# Editing a nanobody against a HEPN domain protein

The starting design is a nanobody (VHH) modelled against a largely helical patch of a HEPN domain-containing protein from Bacillota. All structures and binding effects described here are inferred by computation, not observed in experiments.

Target sequence: MEEKQGMVETEKQVDALLAEADRFLTTAEQTQDPTGVYENCRAAVGNLLLAYLLARGEVESPSADCTIKQLWAICIARDSEVLLLAENIGLFLDEAGSVATAEEAETILDAANEIWDFIFDSFPE

Starting nanobody: QVQLVESGGGLVQAGGSLRLSCAASGSISSISFTGWYRQAPGKQRDFLAVIFDDGSLLYADSVKGRFTISRDNAKNTAYLQMNSLKVEDTAVYYCAAYDFSRLSALYWGQGTQVTVSS

The two are predicted to dock like this:
């Protein structure tokens, strides 16, 4: 009973994080400003990593305070497949990073979409 | 390249303490975090603790209050102080270092065995 209720609550939290990540990526695809593309993609990636860890019981609650760097340090422990994302994730780990050109923004958006595809496909249906 | 060597493992009774060391050498100037992980037989590798280049820390809930990560930058060495050890802490302990500037530069040590007896 309590365990089943906890699983339903976690599933709702994961679904909310995925929906929010989808909205950020949609906004990034429609944004002309390279800084705006980066900011929206970074927010999406943060939500995706958090959803991934929450679904696996690696974190207790969805916290917007966790950085991508912190979430990634947890991710690399368990799942060897997640290391396939290392190059893409690396684009979002430098807090001082910036994106100034449309070409850089396109690279960022492509990386975020690849992270989305991997993470979304990792959830059972 | 980066080389990591763990030491300090061994046999200890439940309730005891151990201090693990992870000495780093090689091209270490761009290492962004150093962390401790463990793998028990038949289980997946678990996250325990990490120290970032800005000095911030992160712990797994299962070890908060019992384990402490620290770093001596002069010796390029990270430490894991483990107190109040339990039989369930028995595992091979690994340190890892991640270089954000190279995107795919994840380095692992060879591991050190920790065995906690009742």
């Amino acid at each position: 009973m309590e365990e089943k209720q906890g699983m339903v609550e976690t599933e709702k939290q994961v679904d909310a994080l995925l929906a929010e990540a989808d909205r950020f990526l949609t906004t990034a695809e429609q944004t002309q400003d390279p800084t705006g593309v980066y900011e929206n993609c970074r927010a999406a990636v943060g939500n995706l990593l958090l959803a991934y860890l929450l679904a696996r019981g690696e974190v207790e609650s969805p916290s917007a305070d966790c950085t991508i760097k912190q979430l990634w340090a947890i991710c690399i422990a368990r799942d060897s497949e997640v290391l396939l994302l290392a190059e893409n994730i690396g684009l979002f780990l430098d807090e001082a990073g910036s994106v100034a050109t449309a070409e850089e923004a396109e690279t960022i958006l492509d990386a975020a979409n690849e992270i989305w595809d991997f993470i979304f496909d990792s959830f059972p249906e | 390249q980066v080389q990591l060597v763990e030491s300090g493992g061994g046999l200890v009774q439940a309730g005891g303490s151990l201090r693990l060391s992870c000495a780093a050498s090689g091209s270490i100037s761009s290492i962004s975090f150093t962390g401790w992980y463990r793998q028990a037989p038949g289980k997946q590798r678990d996250f325990l603790a990490v120290i970032f280049d800005d000095g911030s820390l992160l712990y797994a809930d299962s070890v908060k209050g019992r384990f402490t990560i620290s770093r001596d930058n002069a010796k390029n060495t990270a430490y894991l102080q483990m107190n109040s050890l339990k039989v369930e802490d028995t595992a091979v302990y690994y340190c890892a270092a991640y270089d954000f500037s190279r995107l795919s530069a994840l380095y692992w040590g060879q591991g050190t065995q920790v065995t906690v007896s009742s």

Numbering runs sequentially along each chain, without an antibody scheme. The nanobody's Phe33 (CDR1), Val50, Phe52 and Leu58 (CDR2), and framework Tyr37 and Phe47 cover the target helix running through Lys69, Gln70, Ala73, Ile74, Ile76 and Ala77. Its Asp53 and Asp46 form salt bridges with target Lys69 and Arg78, respectively. CDR3 reaches the target's Trp72, Ile76, Leu83, Glu87 and Leu93.

Each round edits the parent, meaning the best design so far, and is judged against it.

## Round 1

Q: What does Phe33Leu/Leu106Phe, in CDR1 and CDR3, do?

A: The pair is predicted to be very harmful. In the parent, Phe33 rests on target Ala73 and Ile76, and Leu106 on target Ile76 and Leu83. The variant cannot be placed reliably. Removing one ring and adding another may spoil the fit around Ile76, but the two effects cannot be separated here.

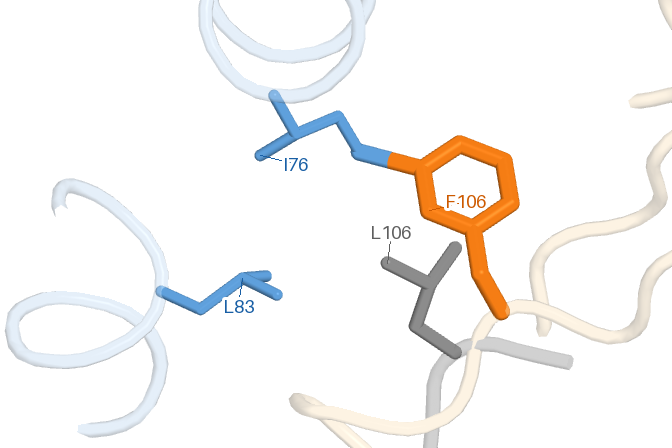
Leu106Phe beside target Ile76 and Leu83, with the old side chain gray, the new one orange and target residues blue. Dashes in these pictures mark polar contacts in a single prediction; the description keeps to bonds found in a majority of the models.

## Round 2

Q: How does Tyr98Pro in CDR3 fare?

A: The modelled interface deteriorates sharply. Tyr98 hydrogen-bonds to target Trp72 and lies against both it and Leu93; with proline, no dependable pose emerges. Proline lacks the aromatic ring and hydroxyl and also constrains the backbone, any of which could matter.

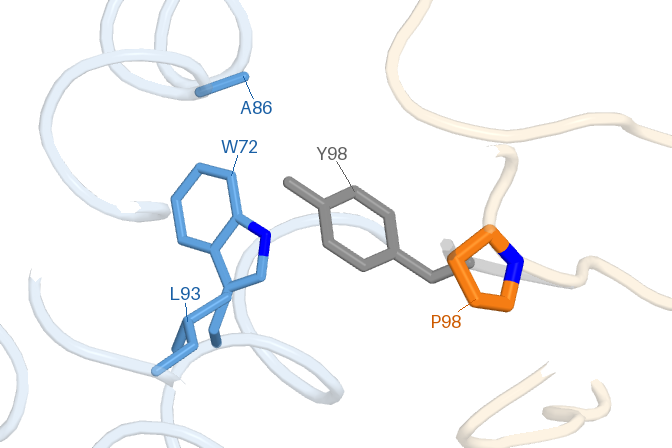
Tyr98Pro laid onto the parent's pose, with target Trp72, Ala86 and Leu93.

## Round 3

Q: What follows from Ile28Thr in CDR1?

A: It is predicted to be helpful and enters the parent. Neither isoleucine nor the smaller, more polar threonine holds a steady contact with the target. Elsewhere, the nanobody's Phe100 gains packing against target Trp72. The benefit may be indirect, since local contacts do not explain it.

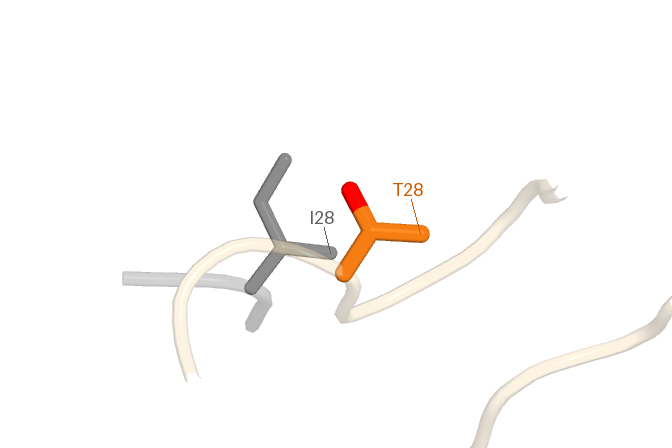
Ile28Thr, with no target residue close enough to draw.

## Round 4

Q: What happens with Phe52Tyr/Phe100Tyr, which adds hydroxyls in CDR2 and CDR3?

A: The model finds this strongly harmful. Tyr52 keeps phenylalanine's packing on target Lys69 and Gln70 and adds a hydrogen bond to the Lys69 backbone. Tyr100 only grazes target Leu93, whereas Phe100 sat against Trp72 and Leu93. Either hydroxyl might be poorly accommodated, and an extra hydrogen bond does not guarantee a better design.

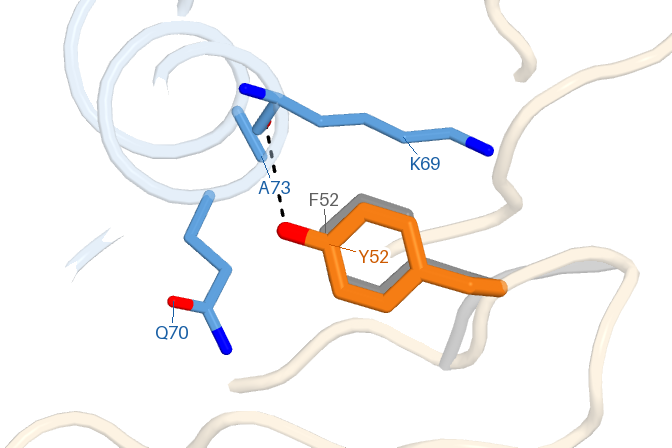
Phe52Tyr with target Lys69, Gln70 and Ala73.

## Round 5

Q: How does the interface respond to Tyr98Ile?

A: In the model it deteriorates badly. The parent's Tyr98 hydrogen-bonds to target Trp72 and packs against Trp72 and Ile76. Isoleucine merely brushes Trp72, and the nanobody's Phe33 loses that residue too. Hydrophobicity alone seems insufficient without tyrosine's reach, flat ring or hydroxyl.

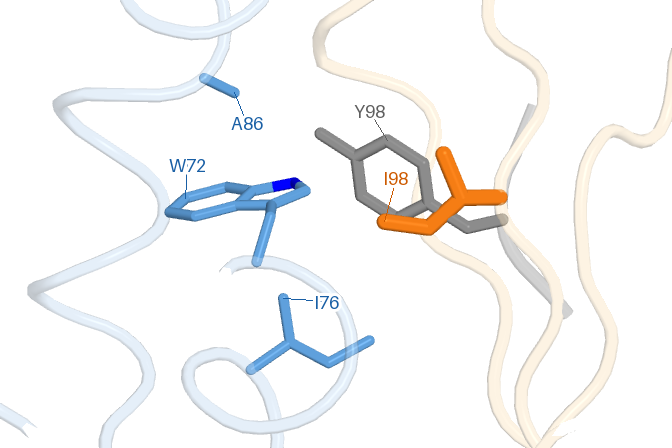
Tyr98Ile with target Trp72, Ile76 and Ala86.

## Round 6

Q: What comes of Tyr98Lys/Ser104Lys in CDR3?

A: Severe harm is predicted. Tyr98 had engaged target Trp72 and Ile76, and Ser104 had rested on target Ala86; now the pose is uncertain. Burying charges against these largely nonpolar residues could be costly. Losing tyrosine might suffice, as the other position 98 variants suggest, so Ser104Lys cannot be judged separately.

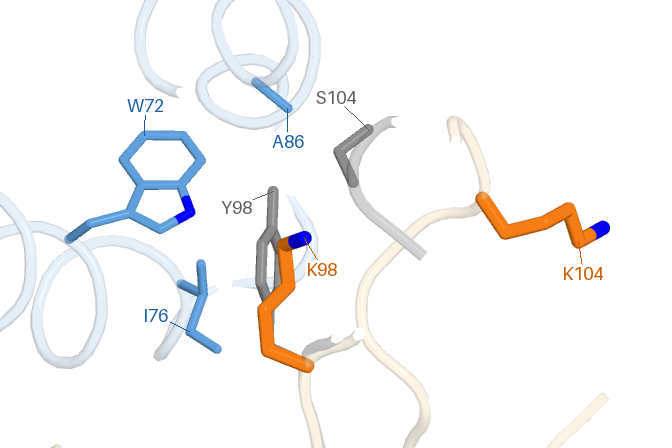
Tyr98Lys/Ser104Lys laid onto the parent's pose, with target Trp72, Ile76 and Ala86.

## Round 7

Q: What is the effect of Leu57Tyr in CDR2?

A: It is predicted to be harmless, with no clear gain, so the parent stays. Leucine and tyrosine both just skim target Gln70. This position appears too peripheral for a larger ring to add useful packing.

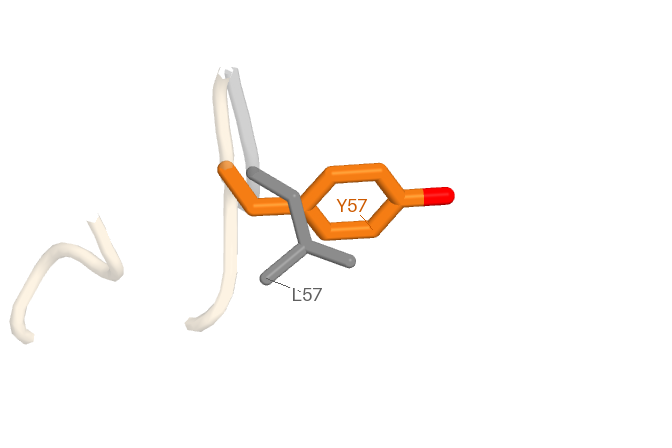
Leu57Tyr, with no target residue near enough to show.

## Round 8

Q: What does Leu57Thr/Leu106Ala, in CDR2 and CDR3, bring?

A: The modelled interface improves, and both edits are carried forward. Thr57, like leucine, hardly meets target Gln70. Ala106 only brushes target Ile76 and Leu83, where leucine had packed, and the nanobody's Gln44 loses a hydrogen bond to target Arg78. These thinner contacts do not explain the gain. Less bulk might let neighbours settle, but neither edit can be credited alone.

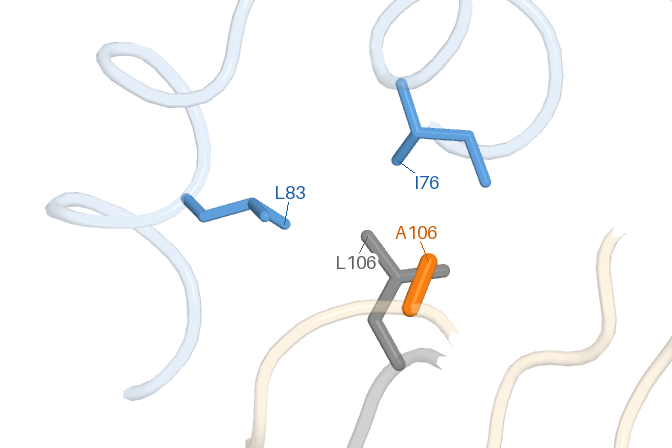
Leu106Ala with target Ile76 and Leu83.

## Round 9

Q: How does Phe33Val/Val50Ile, in CDR1 and CDR2, turn out?

A: The prediction is that it is highly harmful. The parent's Phe33 spans target Trp72, Ala73 and Ile76, while Val50 also meets Ala73. The variant has no trustworthy pose. Valine may leave a gap where the ring sat, or isoleucine may crowd the helix.

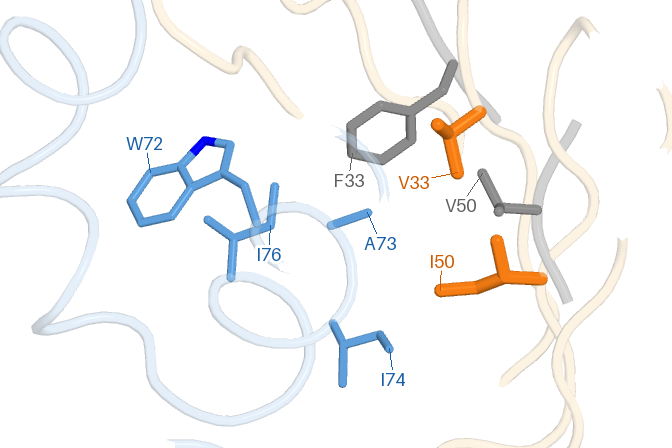
Phe33Val/Val50Ile with target Trp72, Ala73, Ile74 and Ile76.

## Round 10

Q: What does Ser104Gly do in CDR3?

A: It is predicted to be harmful. Ser104 has no steady target contact in this parent, and glycine barely reaches target Ala86. Nanobody Gln44, Phe52 and Asp61 gain contacts with target Arg78, Ala73 and Glu60, respectively. However, nanobody Arg45 loses its hydrogen bond to the target's Ala77 backbone, and Phe100 loses target Trp72. Glycine's flexibility may shift the loop and the pose.

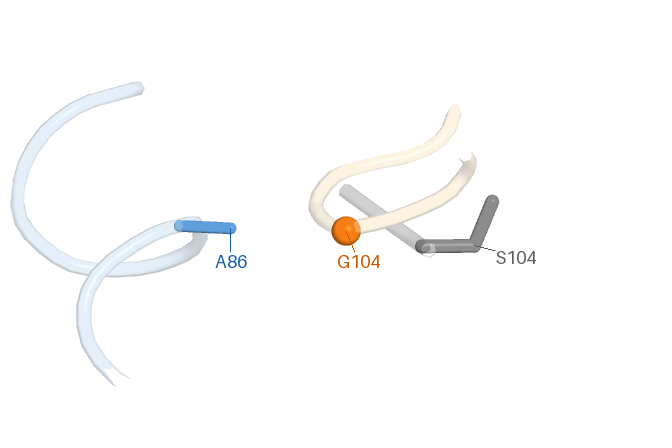
Ser104Gly with target Ala86.

## Round 11

Q: And Leu103Gly, also in CDR3?

A: The edit appears harmless in the model, and the parent is retained. Leu103 lies against target Glu87, while glycine makes no lasting contact. A hydrophobic side chain touching a charged residue probably contributes little here.

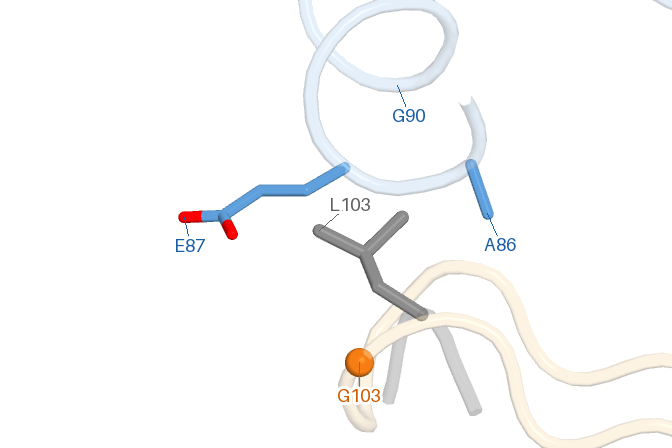
Leu103Gly with target Ala86, Glu87 and Gly90.

## Round 12

Q: What results from Phe52Trp in CDR2?

A: A large deterioration of the modelled interface follows. Phe52 lies along target Lys69 and Gln70, but the tryptophan variant finds no reliable placement. Space against the helix may be limited, which would also fit the poor result of the pair containing Tyr52.

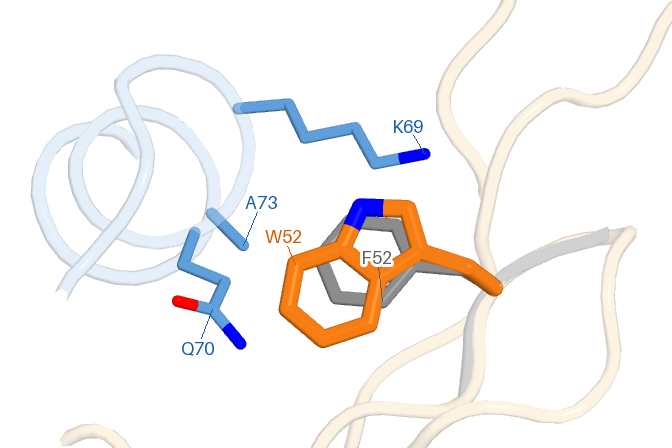
Phe52Trp laid onto the parent's pose, with target Lys69, Gln70 and Ala73.

## Round 13

Q: How does Phe100Leu in CDR3 compare?

A: It is predicted to be harmless but does not replace the parent. Phe100 contacts target Lys69, Trp72 and Leu93; leucine keeps only Leu93, and nanobody Leu103 loses target Glu87. Meanwhile, nanobody Phe33, Phe52 and Trp108 pick up target Lys69, Ala73 and Ile76, respectively, perhaps compensating. Losing Trp72 contact at position 100 is therefore unlikely to explain round 4 by itself.

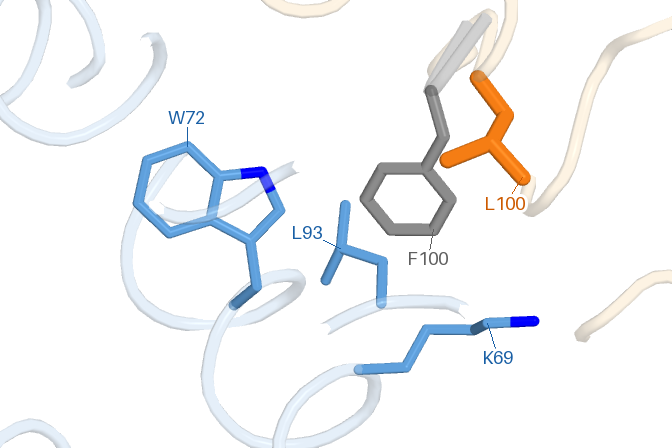
Phe100Leu with target Lys69, Trp72 and Leu93.

## Round 14

Q: What happens with Ser32Leu/Ser104Gly, in CDR1 and CDR3?

A: The modelled interface holds about level, so the parent stands. Neither serine has a steady target contact; Leu32 now packs against target Leu93, and Gly104 grazes Ala86. Nanobody Asp53 gains a salt bridge to target Lys69, and Gln44 and Phe52 gain contacts as in round 10. Nanobody Phe100 loses target Lys69 and Trp72, and Leu103 loses Glu87. Since Ser104Gly alone is predicted to be harmful, Leu32 seems to offset it, possibly through its hydrophobic contact.

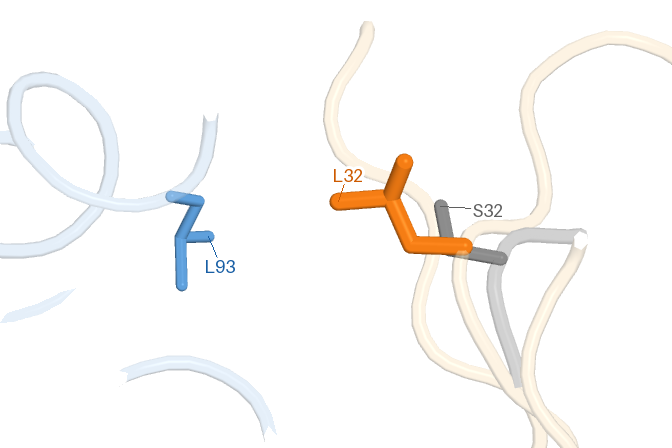
Ser32Leu with target Leu93.

## Round 15

Q: What does Phe33Val do alone?

A: It is predicted to be very harmful. With the ring that covered target Trp72, Ala73 and Ile76 removed, no convincing pose remains. Valine is probably too short to fill that space. This edit is enough to account for round 9, leaving the effect of Val50Ile unknown.

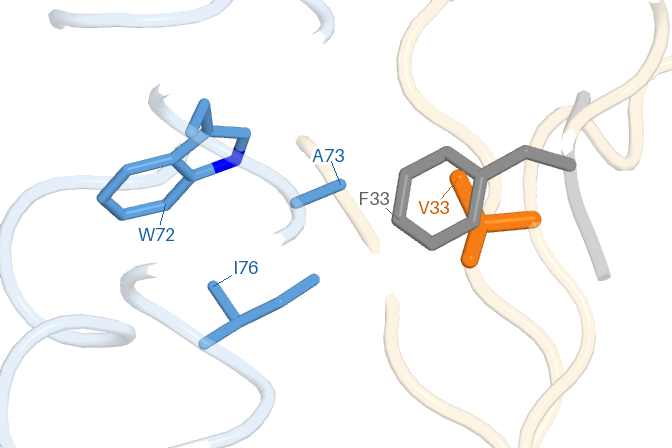
Phe33Val with target Trp72, Ala73 and Ile76.

## What this target wants

The best design carries Ile28Thr/Leu57Thr/Leu106Ala. It is predicted to be far better than the start, with a confidently modelled interface.

Final nanobody: QVQLVESGGGLVQAGGSLRLSCAASGSTSSISFTGWYRQAPGKQRDFLAVIFDDGSTLYADSVKGRFTISRDNAKNTAYLQMNSLKVEDTAVYYCAAYDFSRLSAAYWGQGTQVTVSS

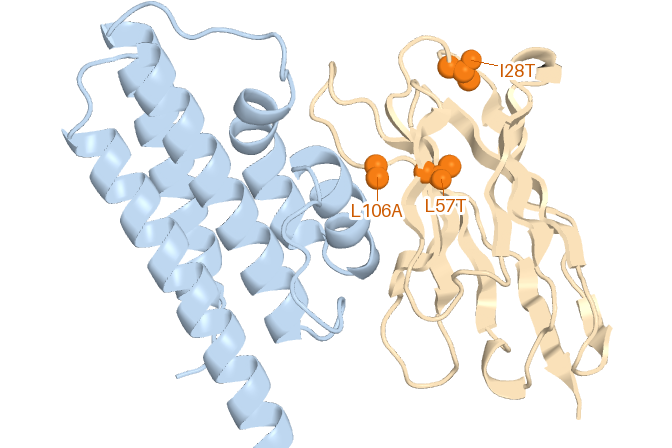
The whole final complex, with the target pale blue, the nanobody pale orange and side chains that differ from the start as orange spheres.

The predictions favor keeping the nanobody's aromatic core: Phe33 over target Trp72, Ala73 and Ile76, Tyr98 against Trp72, and Phe52 along Lys69 and Gln70. Nanobody position 100 accepts phenylalanine or leucine against target Leu93.

Around this core, nanobody Tyr37, Phe47 and Leu58 pack along the target helix, Tyr37 and Arg45 hydrogen-bond to its backbone, and Asp46 pairs with target Arg78. These positions go unedited, so their individual importance is untested.

At the nanobody's margins, the predictions favor Thr28 and the combination of Thr57 with Ala106, while position 103 tolerates losing its side chain. They argue against shrinking Phe33, enlarging Phe52, replacing Tyr98, or introducing Gly104 on its own.